Scientist: The nanobody covers a largely helical surface, with an adjoining loop, toward the C-terminus of a helix-turn-helix transcriptional regulator from Pseudomonadota.

The target is: MQTTDFLNQLKAAYGLTSDYQLAKKLSITTSAITNYRSGRSFLNDEMALKVADLLEVDPLIVMACVHAERYSRAGSYEVFNFWADVAERAMSANDKMTHNAA

The starting binder is: QVQLQESGGGSVQAGGSLRLSCVASGSISGIRVMDWYRQAPGKQRELVAGITRAGIANYGDFVKGRFTISRDNAKNTVYLQMDSLKPEDTAVYYCAARLNIFSPSGPNYWGHGTQVTVSS

The two are predicted to dock like this:
């Protein structure tokens, strides 16, 4: 999962039909959303915590996925694999504790 | 215990596209990552892309946005969409599987490979 996947999950969770509405929900500019969708920027740790709170998911899932995303094209395979493993473990723990299988 | 079957290889002109598929069968419940590797004549095998069960993906630096890895968990299939192909992409492409995401020894299982040839 990447920055844009979490943005789409927020739109679905809150019934938002536009990125303008999403920008308002997150208290950021429409420009910031555009940068996320183009891959020019990623959720920083503060925004990842806010997104996780709004989605009602373990913030480690969001933070680890976005950290892995930062290294996905850099040839930093060890760092990517570290954060991908953290994310997968966090997702597995969440599935066992709570709600719908995914 | 795990069988990996690649398909979709072939010949294409430079600038063209191909889509590789790999189907996993056998004792697949322990597989955490599916990878694509490639090996050109006289070169070492190199990682092209990898994808975790949850869809967390990475790419070799030479890919530069031209290839996309994806998976269909219901079909136990991984795909490699290869666009803007160059003659330098000519290689045998291997599907591979890892039991651990952090695996310094590399993949645990390998497919037989599929030839991709890009002519100028």
């Amino acid at each position: 999962m990447q920055t844009t996947d979490f943005l789409n999950q927020l739109k679905a969770a809150y019934g938002l039909t536009s990125d303008y509405q999403l920008a308002k929900k997150l208290s950021i500019t429409t420009s910031a959303i555009t940068n996320y969708r183009s891959g020019r920027s990623f959720l920083n740790d503060e925004m990842a915590l806010k997104v996780a709170d709004l989605l009602e998911v373990d913030p480690l899932i969001v933070m680890a996925c976005v950290h892995a995303e930062r290294y996905s094209r850099a040839g930093s395979y060890e760092v990517f694999n570290f954060w991908a493993d953290v994310a997968e473990r966090a997702m597995s723990a969440n599935d066992k504790m709570t709600h719908n299988a995914a | 215990q795990v069988q990996l079957q690649e398909s979709g290889g072939g010949s294409v002109q430079a600038g063209g596209s191909l889509r590789l598929s790999c189907v996993a069968s056998g004792s697949i419940s322990g597989i955490r990552v599916m990878d694509w590797y490639r090996q050109a004549p006289g070169k070492q095998r190199e990682l092209v892309a990898g994808i975790t069960r949850a869809g967390i993906a990475n790419y070799g630096d030479f890919v530069k946005g031209r290839f996309t890895i994806s998976r269909d968990n219901a079909k136990n299939t991984v795909y490699l969409q290869m666009d803007s192909l160059k003659p330098e992409d000519t290689a045998v492409y291997y599907c591979a599987a890892r039991l651990n995401i952090f695996s310094p020894s590399g993949p645990n299982y390998w497919g037989h490979g599929t030839q991709v040839t890009v002519s100028s």

Numbering is sequential along each chain, not an antibody scheme. How are mutations judged?

Colleague: Structures and outcomes are computed, not measured, with a prediction model rating each variant's interface. Each trial is compared with the working design, the best so far.

Scientist: First come I56L and S105N. In the binder's CDR2, Ile56 rests against target Phe80 and Ala84, while Ser105 in CDR3 has no lasting contact.

Colleague: Predicted binding is improved, and both are kept. Leu56 meets target Met1, Cys65 and Ala84, while Asn105 stays free. Leucine's shape may suit this hydrophobic patch, though neither mutation is tested alone.

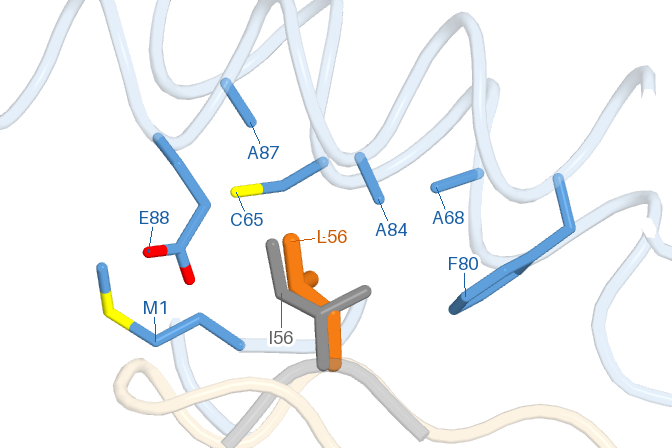
I56L, with the old side chain gray, the new one orange, and target residues including Met1, Cys65, Phe80 and Ala84 blue. The close-ups each come from a single predicted structure, whose polar contacts are dashed; the text follows the consensus of the predictions, so the two can differ.

Scientist: What about Y59D? Binder Tyr59 shares a backbone hydrogen bond with target Ser72 and leans on Arg73.

Colleague: It comes out behind in the prediction. Asp59 keeps neither contact, despite the arginine's opposite charge. The aromatic ring probably helps hold the two backbones together.

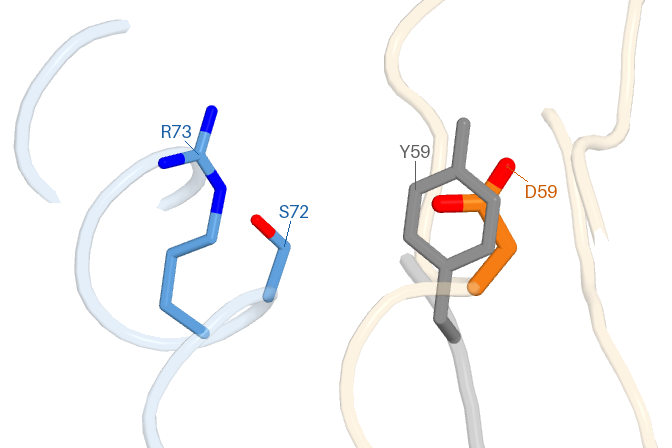
Y59D beside target Ser72 and Arg73.

Scientist: And A54S? Binder Ala54 hydrogen-bonds through its backbone to target Glu88 and touches Met91.

Colleague: Predicted binding is essentially unchanged, so alanine stays. Serine keeps both contacts and adds a hydrogen bond to Glu88, which may only repay the cost of displacing water.

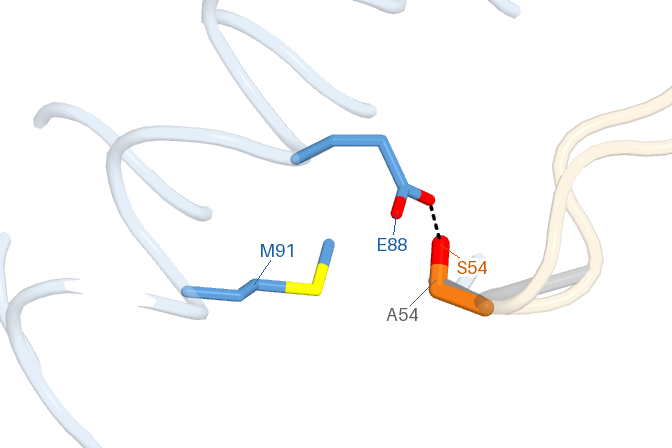
A54S beside target Glu88 and Met91.

Scientist: In CDR3, Ile101 lies against target Asn81, Asp85 and Glu88. What does I101P do?

Colleague: It brings a large predicted loss, with no reliable pose. Proline restricts the backbone and removes its amide hydrogen, so it may distort the loop as well as giving up isoleucine's packing.

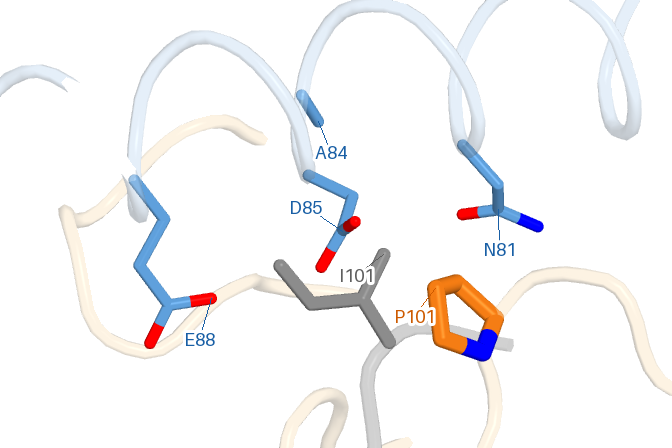
I101P near target Asn81, Ala84, Asp85 and Glu88.

Scientist: Take T52I with N58Q. Binder Thr52 hydrogen-bonds to target Glu88, and Asn58 sits against Ser72 and Phe80.

Colleague: The pair is far inferior by the score, and its placement is uncertain. Isoleucine lacks the hydroxyl for Glu88, and glutamine may crowd the site. Either could be responsible.

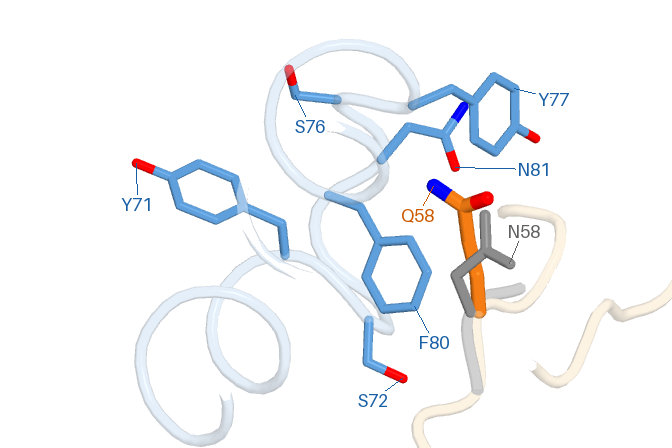
N58Q among target Tyr71, Ser72, Tyr77 and Phe80.

Scientist: Now R32S, Y59T, R98S and I101Y. The binder's Arg32 grazes target Asp85 and Glu88, and its Arg98 grazes Asn81. Tyr59 holds Ser72 and Arg73, and Ile101 lies along the helix.

Colleague: This is expected to be a much weaker binder, and the model cannot settle on a complex. Losing two positive charges near an acidic surface could hurt, as could altered packing, but the causes cannot be separated.

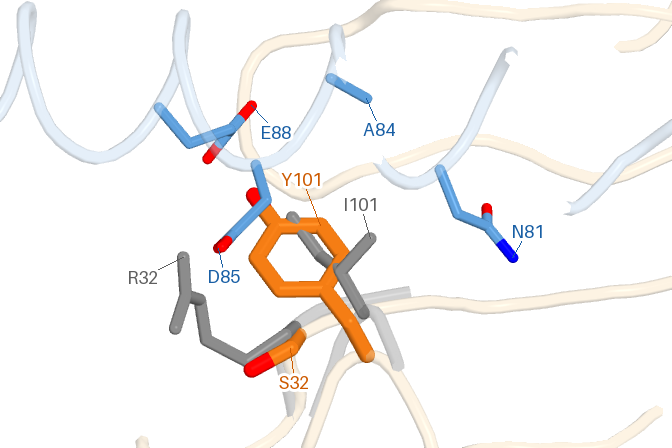
I101Y and R32S, laid onto the earlier design's pose near target Asn81, Asp85 and Glu88.

Scientist: What of R53H, A54K, R98P and I101V? Binder Arg53 only brushes target Glu88, Ala54 meets Glu88 and Met91, Arg98 is near Asn81, and Ile101 touches Asn81, Asp85 and Glu88.

Colleague: They fall far behind in the prediction, leaving no dependable contacts to read. Proline might reshape CDR3 or lysine might crowd the helix, but no mutation is isolated.

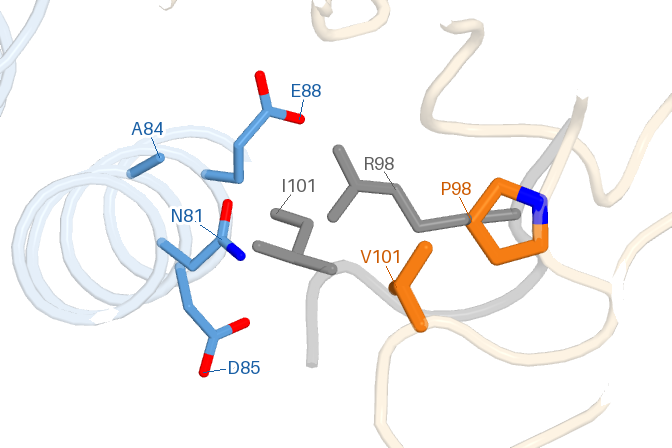
I101V and R98P, overlaid on the earlier design's pose near target Asn81, Ala84, Asp85 and Glu88.

Scientist: Suppose N58D alone replaces the binder asparagine beside target Ser72 and Phe80.

Colleague: Predicted binding is sharply reduced, with no trustworthy pose. Aspartate is about the same size, so the likely problem is burying a negative charge beside aromatic rings.

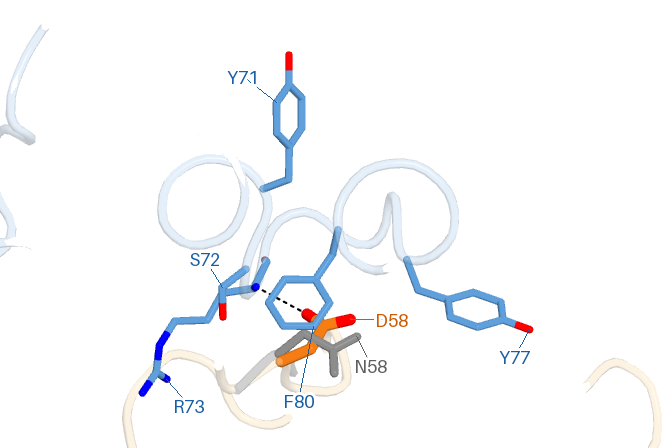
N58D near target Ser72, Tyr77 and Phe80.

Scientist: How does R53S fare, given binder Arg53's faint contact with target Glu88?

Colleague: It is a predicted loss. Ser53 hydrogen-bonds to Glu88, and binder Arg98 gains a bond to Asn81, so the contacts don't explain it. Arginine may offer longer-range attraction to the acidic helix.

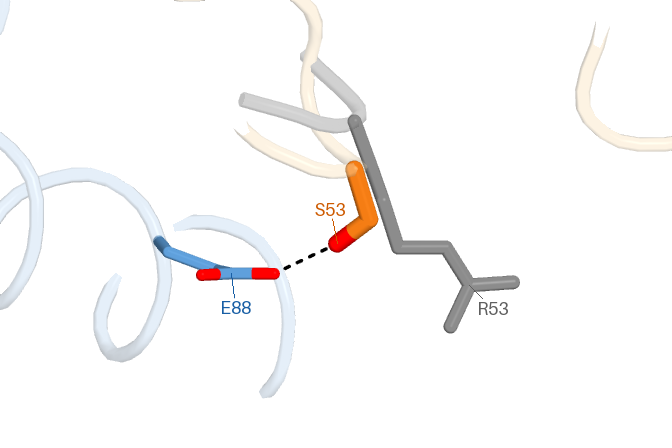
R53S beside target Glu88.

Scientist: And N58A, again at the binder position touching target Ser72 and Phe80?

Colleague: That comes out ahead in the prediction and joins the working design. Ala58 keeps both neighbours and adds target Tyr77, which now hydrogen-bonds to binder Asp35 and Arg98. Binder Asp61 also bonds to the backbone of target Gly75, though contacts with Met91 and Cys65 drop away. A small nonpolar side chain seems to let Tyr77 settle in.

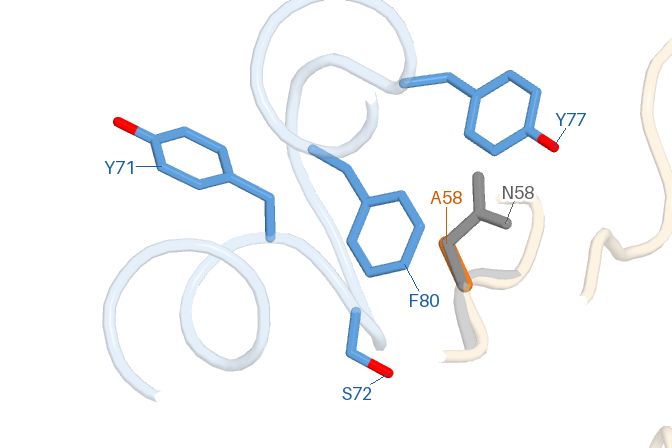
N58A among target Tyr71, Ser72, Tyr77 and Phe80.

Scientist: Next door, binder Ala57 hydrogen-bonds through its backbone to target Ser72. What happens with A57G?

Colleague: It is inferior by the score. Gly57 loses that bond and only skims Ser72 and Phe80. Glycine's flexibility probably loosens the strand.

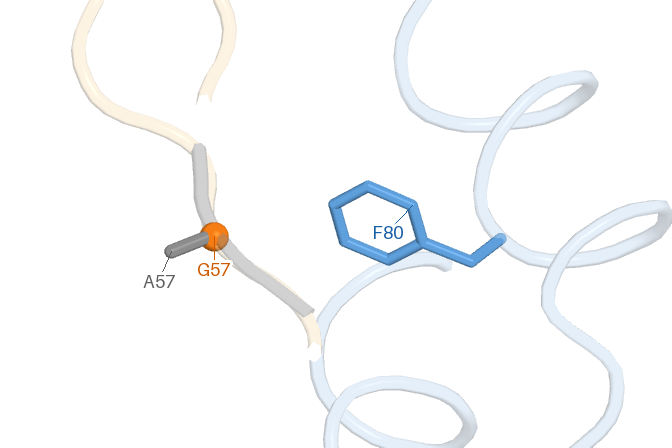
A57G near target Phe80.

Scientist: Consider L56V with A58V. Binder Leu56 touches target Met1 and Ala84, while Ala58 nestles against Ser72, Tyr77 and Phe80.

Colleague: The predicted loss is large, and no convincing pose emerges. Valine could be too short at 56, too bulky at 58, or both.

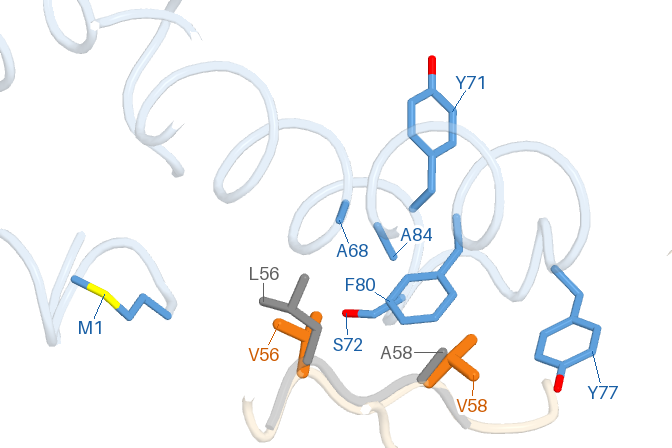
A58V and L56V near target Met1, Ser72, Tyr77, Phe80 and Ala84.

Scientist: What about A58S with R98L? Binder Ala58 occupies that same niche, and Arg98 hydrogen-bonds to target Tyr77 and Asn81.

Colleague: The variant is expected to bind far more weakly, and its position is unresolved. Leucine cannot make arginine's hydrogen bonds, and serine brings a hydroxyl into a site that seems to prefer nonpolar groups. Their shares of the loss are unknown.

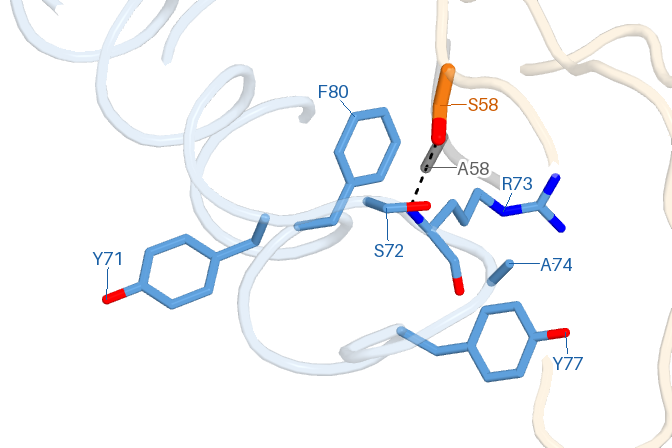
A58S near target Ser72, Tyr77 and Phe80.

Scientist: Binder Phe102 rests on target Glu78, Asn81 and Phe82. What does F102K change?

Colleague: Predicted binding holds about level, and the mutation is not kept. Lys102 touches Asn81 and Phe82 and forms a salt bridge with Asp85. The binder regains target Met91 and Cys65 but loses hydrogen bonds from Asp61 to Gly75 and Arg98 to Asn81, so the effects may cancel.

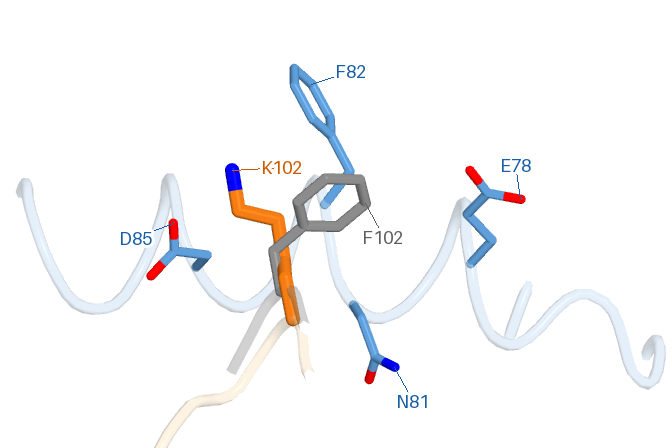
F102K beside target Glu78, Asn81, Phe82 and Asp85.

Scientist: Now A54S, N100D, F102L and G106N. Binder Ala54 contacts target Glu88, Phe102 meets Glu78, Asn81 and Phe82, and neither Asn100 nor Gly106 has a steady partner.

Colleague: The set is superior by the score, and all four carry forward. Ser54 adds a hydrogen bond to Glu88 and touches Met91, Leu102 moves against Asp85, and Asp100 and Asn106 stay free. Binder Arg53 gains a backbone bond to Glu88, Leu56 reaches Phe80 and Pro104 meets Tyr77, while Ile101 leaves Ala84. CDR3 may sit more comfortably, but no single mutation earns the credit, and A54S alone was neutral earlier.

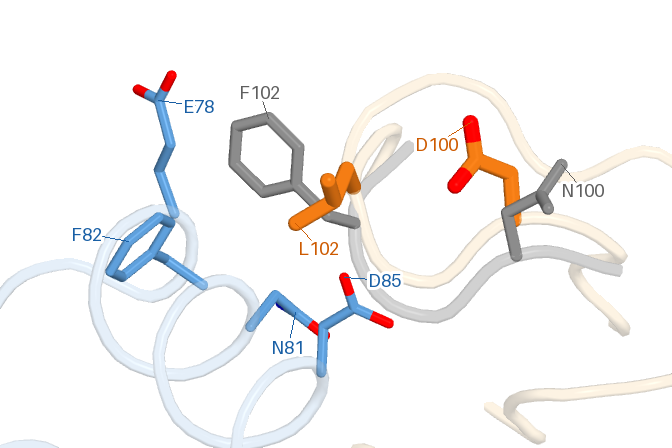
F102L and N100D near target Glu78, Asn81, Phe82 and Asp85.

Scientist: And I28V? Ile28, in the binder's CDR1, makes no regular contact with the target.

Colleague: There is no real predicted change, so isoleucine remains. Valine is also away from the interface, where one less carbon probably matters little.

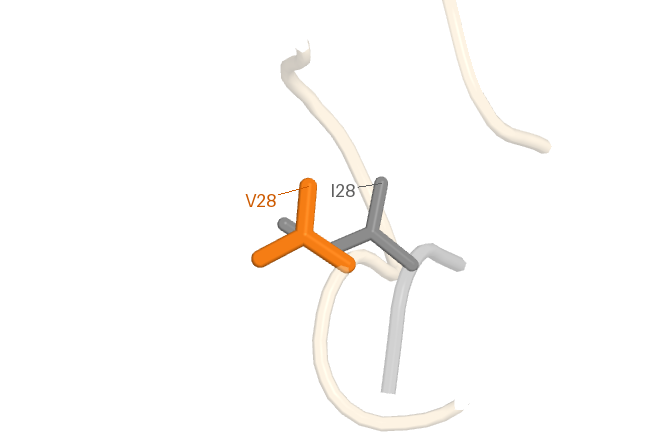
I28V, with no target residue close enough to draw.

Scientist: Which design is best overall?

Colleague: The one carrying A54S, I56L, N58A, N100D, F102L, S105N and G106N. It is far ahead of the start in the prediction, with a confidently modelled interface.

Its sequence is: QVQLQESGGGSVQAGGSLRLSCVASGSISGIRVMDWYRQAPGKQRELVAGITRSGLAAYGDFVKGRFTISRDNAKNTVYLQMDSLKPEDTAVYYCAARLDILSPNNPNYWGHGTQVTVSS

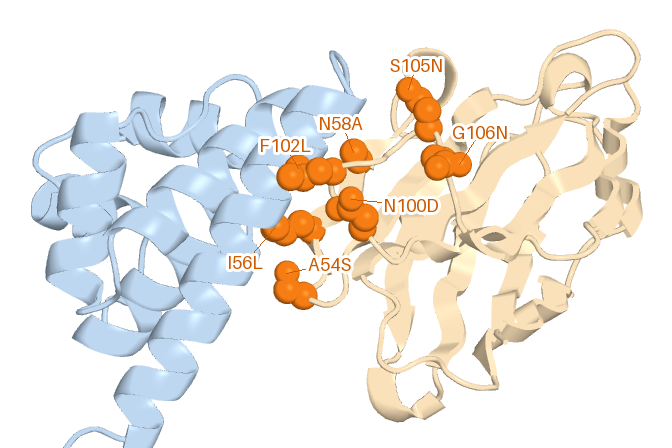
The whole final complex, with the target pale blue, the binder pale orange and side chains that differ from the start as orange spheres.

Scientist: So what does this target want from a binder?

Colleague: The predictions favor small, nonpolar alanine at binder position 58 against target Tyr77 and Phe80, with leucine at 56 on the neighbouring hydrophobic patch. Binder Ala57 and Tyr59 hold target Ser72 through their backbones, while Leu47, Asp35, Arg98 and Pro104 surround Tyr77.

Along the acidic helix, they favor hydrogen-bond donors and positive charge. Binder Thr52, Arg53 and Ser54 engage target Glu88, Arg32 forms salt bridges with Asp85 and Glu88, and Ile101 supplies packing. Position 102 tolerates varied side chains.

They argue against aspartate at 58 or 59, glycine at 57, proline at 101 and serine at 53. Larger residues at 58 and replacing Arg98 also look risky, though those appear only in combinations. An added hydrogen bond or salt bridge does not by itself ensure a predicted gain.